# Substitutions in a minibinder against a Glycomyces immunity protein

The target is an immunity protein 63 domain-containing protein from Glycomyces: MDDYFGPVVDAPPPGREVLAAWICTDIGRKFRVLLDALAMTDDVRAGGEPFEQWDSEGWDVTFRPDGVTIRAAHGNRQGATYSVEDVRTALEDFWQFMVETPERANAPRNYRPDLPEWQEGLLQWEDTWQIRHPYRGRLGIPTQGPA

The starting design is a 66-residue minibinder: LEEFISENMSEEEVEELEFMFRQMKFAARHLGFTREELEELLKEYFGMDPEDVEDFADEVLEEAAQ

Structure prediction before any mutation:
Amino acid sequence: MDDYFGPVVDAPPPGREVLAAWICTDIGRKFRVLLDALAMTDDVRAGGEPFEQWDSEGWDVTFRPDGVTIRAAHGNRQGATYSVEDVRTALEDFWQFMVETPERANAPRNYRPDLPEWQEGLLQWEDTWQIRHPYRGRLGIPTQGPA
Amino acid sequence: LEEFISENMSEEEVEELEFMFRQMKFAARHLGFTREELEELLKEYFGMDPEDVEDFADEVLEEAAQ
């Protein structure tokens, strides 16, 4: 068998770079997508399967009770597997960051423009999936409402 | 951050740069990035010109430490 490997490829495995890249680029400003990730993480933390498969053109993400595997779908970058707890912590911290981040001044919204973006995202998420979000009552998210 | 804003940028482009800066501060504070990891993220995943990466990373890390 021929060896087609080039020079030494003894690069250290990525730390949290892959996790940060996924959160910042695949989720970004999108509260509905952040709510997907939070719900999927919560599902596997309880030992179950995620309510839905991660659906992204840019990233392959697999949620399992023994860890979350994250890889950029294009190119040759190495993926990584993180514990469910590490992913949960990062996503919950990112939720707080996003709630505290000023909303875009010039981004029109059509679903519930009367509400803060995170509340609109929550209602859209629940309407889409017909599931009560498991983070209601957590992270400062009310157990009921808004109407 | 103002030194990375040019007069040719639209309001939307400035908003996206500001958001990227905030995201990088989040990553530095909450994910424990080394400088090398932050520069890699900017260059490889955000496509930042290599000539800007070092100075942008410096500013991110300075503000994240506050």

The site combines a largely nonpolar helical surface, including target Ala20, Ala21, Cys24, Phe94 and Phe97, with charged target residues such as Glu17, Arg29, Arg77 and Asp93. All structures and binding outcomes here are computed, not measured. Each design is made from the best so far, called the baseline, and compared with it. Residues belong to the binder unless marked as the target's.

## p.Glu15Met and p.Glu44Trp

Glu15 in helix 1 grazes target Arg29, Arg104 and Ala105, while Glu44 in helix 2 forms a salt bridge with target Arg77. Predicted binding after these substitutions is far worse than the baseline's. Met15 rests against target Arg104 and Trp44 against target Arg77, but this packing may not repay the lost charge pairing.

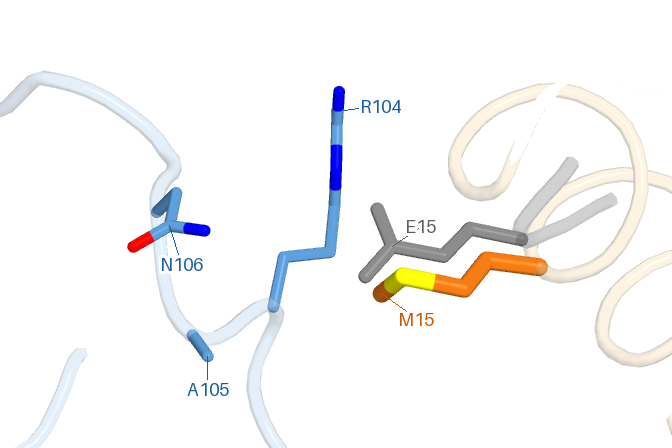
p.Glu15Met, with the old side chain gray, the new one orange, and target Arg104, Ala105 and Asn106 blue. In every panel, a dashed line is a polar contact in that particular model; the text follows the consensus of the predictions, so the two can differ.

## p.Glu11Asp, p.Glu16Arg, p.Phe19Thr and p.Phe33Trp

In helix 1, Glu11 has no stable partner, Glu16 pairs with target Arg29, and Phe19 contacts target Gly28, Arg29, Phe97, Met98 and Thr101. Loop residue Phe33 covers target Arg16, Glu17 and Ala20. This form is predicted to perform far worse than the baseline. It cannot be placed reliably, so no contacts explain why.

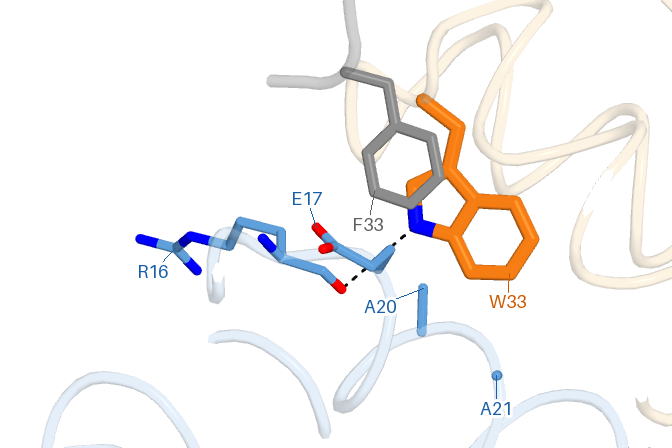
p.Phe33Trp beside target Arg16, Glu17, Ala20 and Ala21.

## p.Glu16Arg and p.Leu41Ala

Glu16 pairs with target Arg29, and Leu41 in helix 2 touches target Ala21. Computed against the baseline, the outcome is strongly negative for binding. Neither replacement holds a contact. Arginine probably repels the former partner, while alanine seems too short to reach.

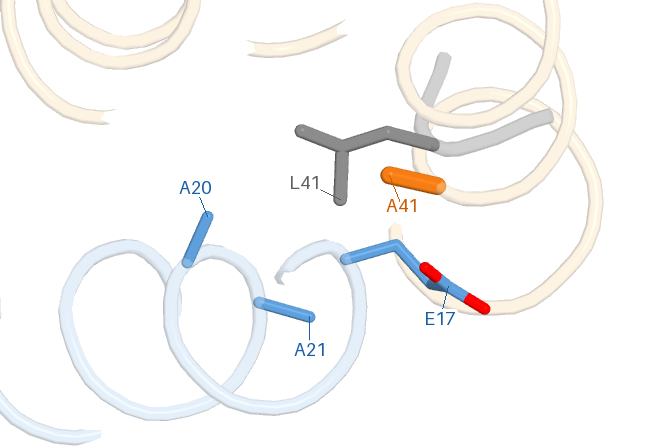
p.Leu41Ala near target Glu17, Ala20 and Ala21.

## p.Phe26Leu and p.His30Ala

In helix 1, Phe26 lies against target Asp93, Phe94 and Phe97, and His30 meets the same aspartate. Owing to these substitutions, the modelled complex weakens greatly. No dependable binding geometry emerges, possibly because the smaller side chains leave this patch underfilled.

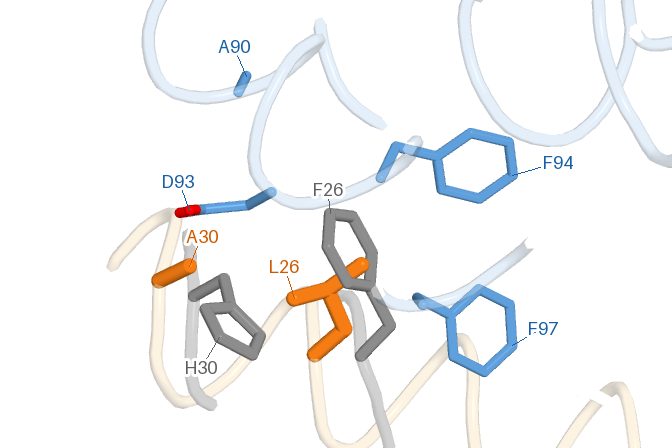
p.Phe26Leu and p.His30Ala with target Asp93, Phe94 and Phe97.

## p.Glu44Leu and p.Phe46Ala

Glu44 pairs with target Arg77, while Phe46, also in helix 2, covers target Cys24 and Thr25. Binding is expected to be much worse than the baseline's. Leu44 touches the arginine without a salt bridge, and Ala46 loses contact. Either loss could matter.

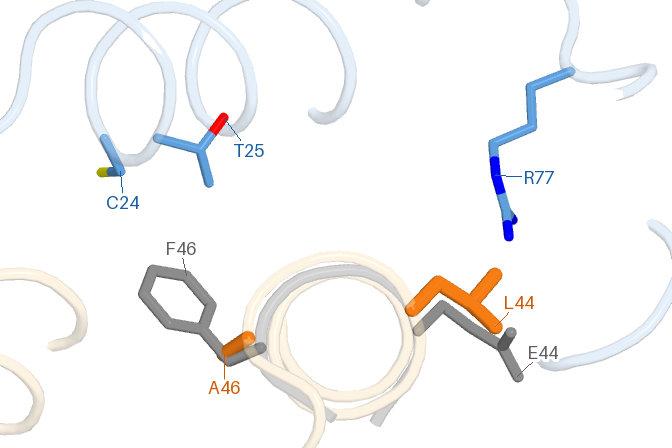
p.Glu44Leu and p.Phe46Ala with target Cys24, Thr25 and Arg77.

## p.Glu11Arg and p.Phe46Trp

Glu11 lacks a lasting contact, and Phe46 sits on target Cys24 and Thr25. Against the target, this form performs worse than the baseline in the prediction. Trp46 keeps both partners, and Arg11 brushes target Ala105 and Asn106. Phe19 and Gln23 lose contact with target Phe97, but the cause of the decline is unclear.

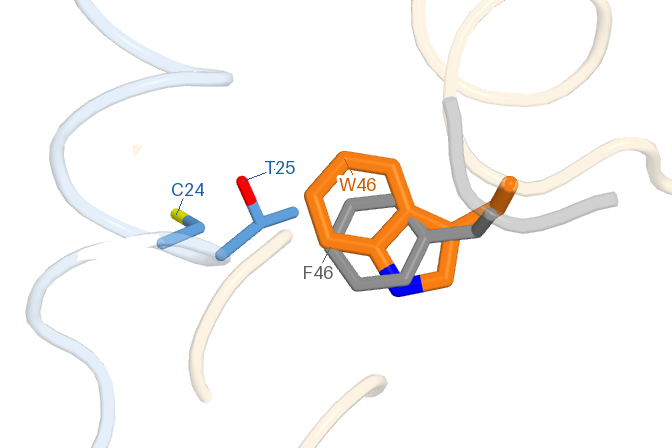
p.Phe46Trp beside target Cys24 and Thr25.

## p.His30Asn and p.Leu41Phe

His30 touches target Asp93, and Leu41 touches target Ala21. The computed outcome is positive for binding, and both substitutions enter the baseline. Asn30 adds a hydrogen bond to the aspartate, Phe41 spans target Ala20 and Ala21, and Arg22 gains a hydrogen bond to target Thr101. Small alanines plausibly leave room for a broad ring, although neither substitution is tested alone.

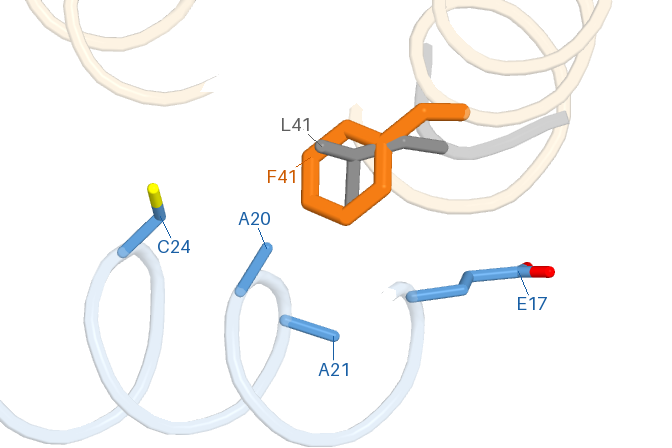
p.Leu41Phe with target Glu17, Ala20, Ala21 and Cys24.

## p.Glu15Ile and p.Phe26Val

The backbone of Glu15 now hydrogen-bonds to target Arg29, while Phe26 meets target Asp93, Phe94 and Phe97. Predicted binding falls far below the baseline's, with no trustworthy placement. Valine may be too small for this patch, and both replacements are beta-branched, which tends to disfavor helices.

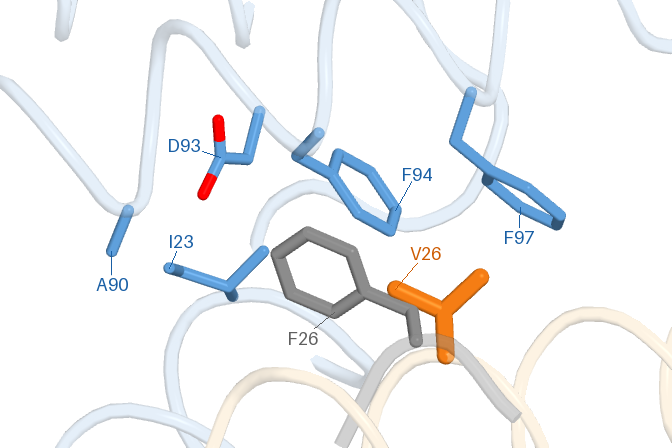
p.Phe26Val near target Ile23, Asp93, Phe94 and Phe97.

## p.Phe19Leu, p.Arg22Leu, p.Phe26Tyr and p.Phe46Leu

Phe19 contacts target Gly28, Arg29, Met98 and Thr101. Arg22 in helix 1 hydrogen-bonds to target Thr101 and the backbone of target Phe97. Phe26 occupies its aromatic patch, and Phe46 skims target Cys24. This form is expected to perform far worse than the baseline. Its position is uncertain, so lost rings, lost hydrogen bonds and the added hydroxyl all remain possible causes.

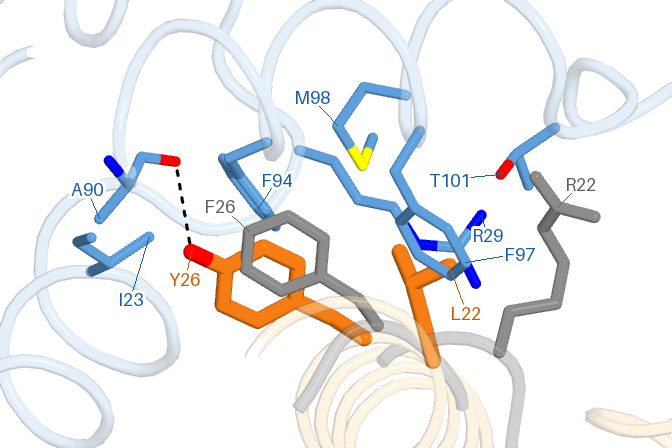
p.Phe26Tyr and p.Arg22Leu with target Phe94, Phe97 and Thr101.

## p.Arg29Lys and p.Phe41Leu

Binder Arg29 in helix 1 has no persistent partner, while Phe41 covers target Ala20 and Ala21. With these substitutions, the predicted complex weakens. Lys29 stays unengaged and Leu41 reaches both alanines, but hydrogen bonds to target Thr101 and Asp93 disappear. Since position 29 makes no contact, losing the ring is the likelier cause.

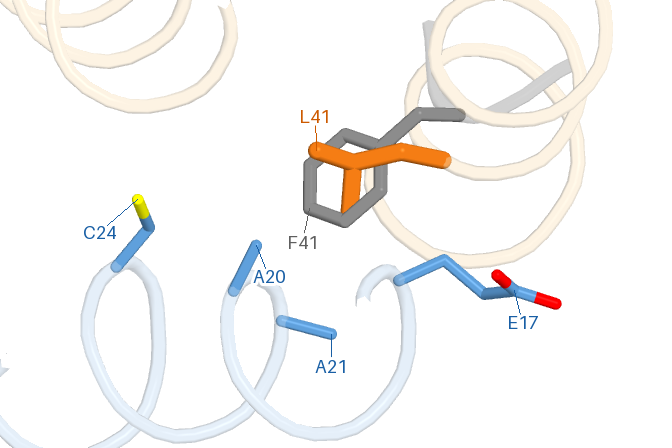
p.Phe41Leu with target Glu17, Ala20, Ala21 and Cys24.

## p.Arg22Glu, p.Phe26Trp, p.Ala27Ile and p.Glu37Gln

Arg22 engages target Phe97 and Thr101, and Phe26 meets target Asp93, Phe94 and Phe97. Ala27 in helix 1 and Glu37 in helix 2 lack stable contacts. Computed against the baseline, the result is positive for binding, and all four are carried forward.

Trp26 extends the packing to target Ile23, Ile27 reaches target Ala20 and Cys24, and Gln37 hydrogen-bonds to target Glu17. Glu22 retains only packing against target Phe97, while Glu15 switches to target Ala105 and Asn106. Fuller nonpolar packing and removal of an acid near target Glu17 may both help, but their contributions cannot be separated.

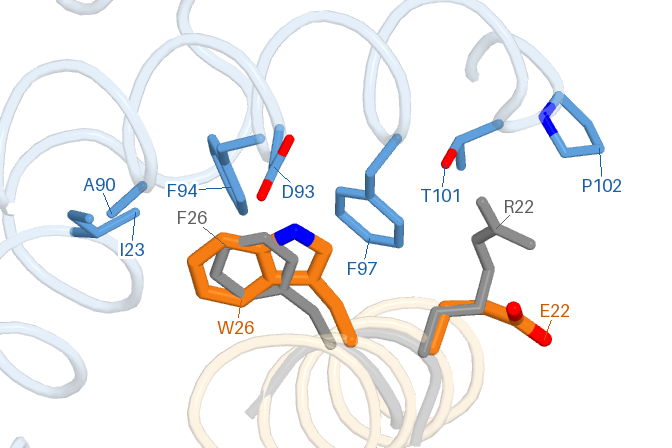
p.Phe26Trp and p.Arg22Glu with target Ile23, Phe94, Phe97 and Thr101.

## p.Leu1Val and p.Met48Ile

Leu1 and Met48 lie in loops, and neither consistently touches the target. Modelled binding afterward is worse than the baseline's. The replacements are equally unengaged, so contacts do not explain the result.

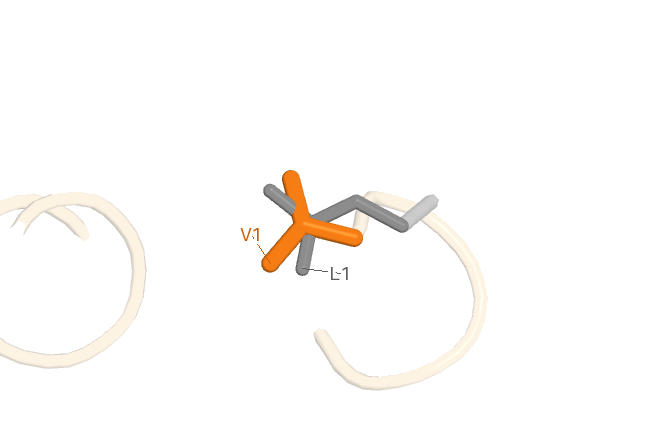
p.Leu1Val, with no target residue near enough to draw.

## p.Glu11Arg, p.Glu15Ala, p.Gln23Tyr and p.Gln37Arg

Glu11 grazes target Asn106. Hydrogen bonds join Glu15 to target Ala105 and Asn106, Gln23 in helix 1 to the backbone of target Cys24, and Gln37 to target Glu17. This form is predicted to perform far worse than the baseline. Tyr23 bonds to the target backbone and Arg37 gains a salt bridge with target Glu17, but positions 11 and 15 disengage. Phe19, Trp26 and Ile27 each lose some packing, perhaps displaced by the bulky tyrosine.

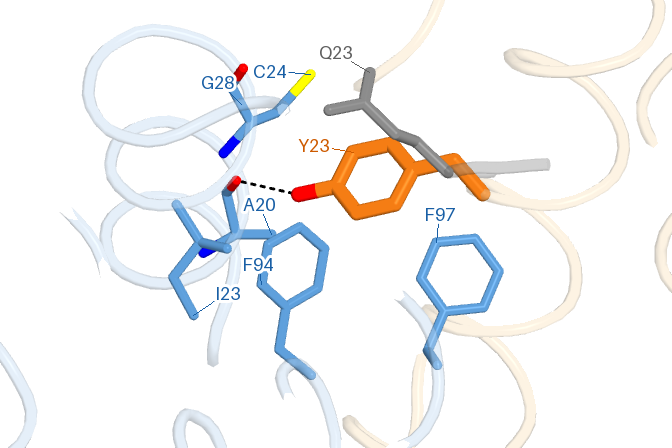
p.Gln23Tyr among target Ala20, Cys24, Phe94 and Phe97.

## p.Glu15Ala, p.Leu31Arg, p.Phe41Met and p.Phe46Tyr

Glu15 bonds to target Ala105 and Asn106, and Leu31 in helix 1 contacts target Arg16 and Ala20. Phe41 covers target Ala20 and Ala21, and Phe46 touches target Thr25. Relative to the baseline, the computed outcome is negative for binding. Met41 and Tyr46 keep those partners, Ala15 touches target Arg104, and Arg31 forms a salt bridge with target Asp93. That bridge may not offset losing Glu15's hydrogen bonds and Leu31's nonpolar packing.

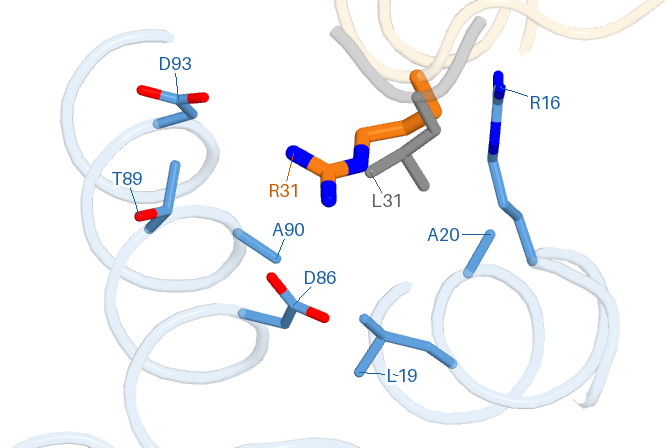
p.Leu31Arg near target Arg16, Ala20, Ala90 and Asp93.

## p.Tyr45Val and p.Val60Ala

Tyr45 in helix 2 lies against target Ala21, Trp59 and Arg77, while Val60 in helix 3 has no regular target partner. Owing to these substitutions, the predicted complex strengthens, and both join the baseline. Val45 keeps only target Ala21, Ala60 stays unengaged, and Glu11 gains a hydrogen bond to target Asn106. Less bulk may let the binder settle better, though either substitution could be responsible.

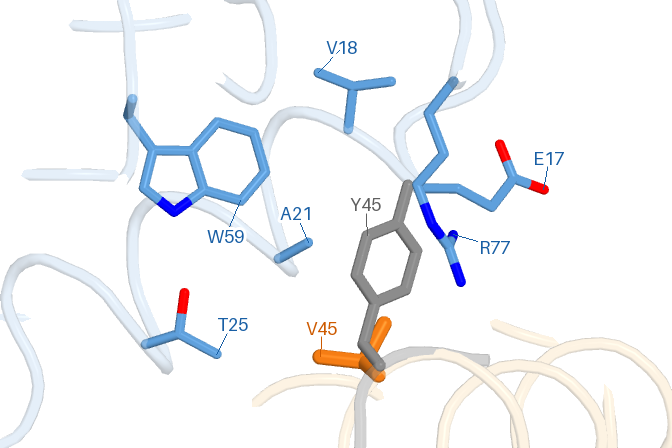
p.Tyr45Val with target Ala21, Trp59 and Arg77.

## p.Glu11His, p.Trp26Lys, p.Leu31Glu and p.Phe33Asp

Glu11 bonds to target Asn106, Trp26 contacts target Ile23, Asp93, Phe94 and Phe97, and Leu31 and Phe33 share target Arg16 and Ala20. Expected binding is far worse than the baseline's, and no reliable arrangement is found. Burying charges in place of three hydrophobic side chains is probably costly.

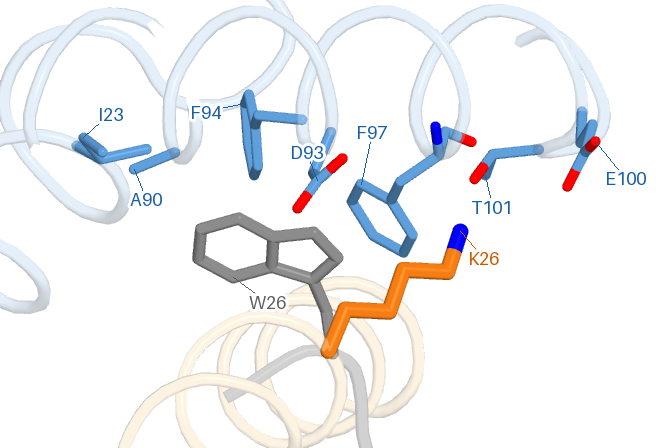
p.Trp26Lys laid onto the baseline's pose, near target Ile23, Asp93, Phe94 and Phe97.

## The resulting design

The best design carries p.Arg22Glu, p.Phe26Trp, p.Ala27Ile, p.His30Asn, p.Glu37Gln, p.Leu41Phe, p.Tyr45Val and p.Val60Ala. Its interface is confidently modelled, and its predicted binding is far better than the starting design's.

Its sequence is: LEEFISENMSEEEVEELEFMFEQMKWIARNLGFTREQLEEFLKEVFGMDPEDVEDFADEALEEAAQ

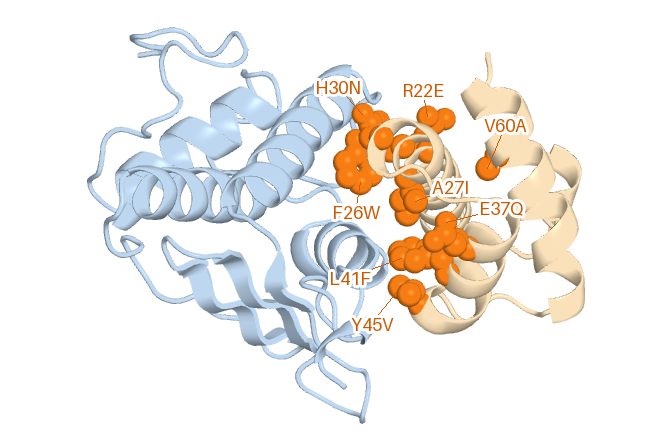
The final complex, with the target pale blue, the binder pale orange, and side chains that differ from the start as orange spheres.

## What this target wants from a binder

The predictions favor a hydrophobic center: Phe19 and Trp26 around target Phe97, with Ile27, Leu31, Phe33 and Phe41 around target Ala20, and a compact Val45 beside target Ala21. They also favor polar partners, namely Gln23 for the backbone of target Cys24, Gln37 for target Glu17, and glutamates at 11, 15 and 16 for the target loop from Arg104 to Asn106.

They disfavor designs that shrink positions 19, 26, 41 or 46, put charges in the hydrophobic center, enlarge Gln23, or make Glu44 nonpolar. Because every design combines substitutions, these preferences are inferences, and extra contacts alone do not ensure better predicted binding.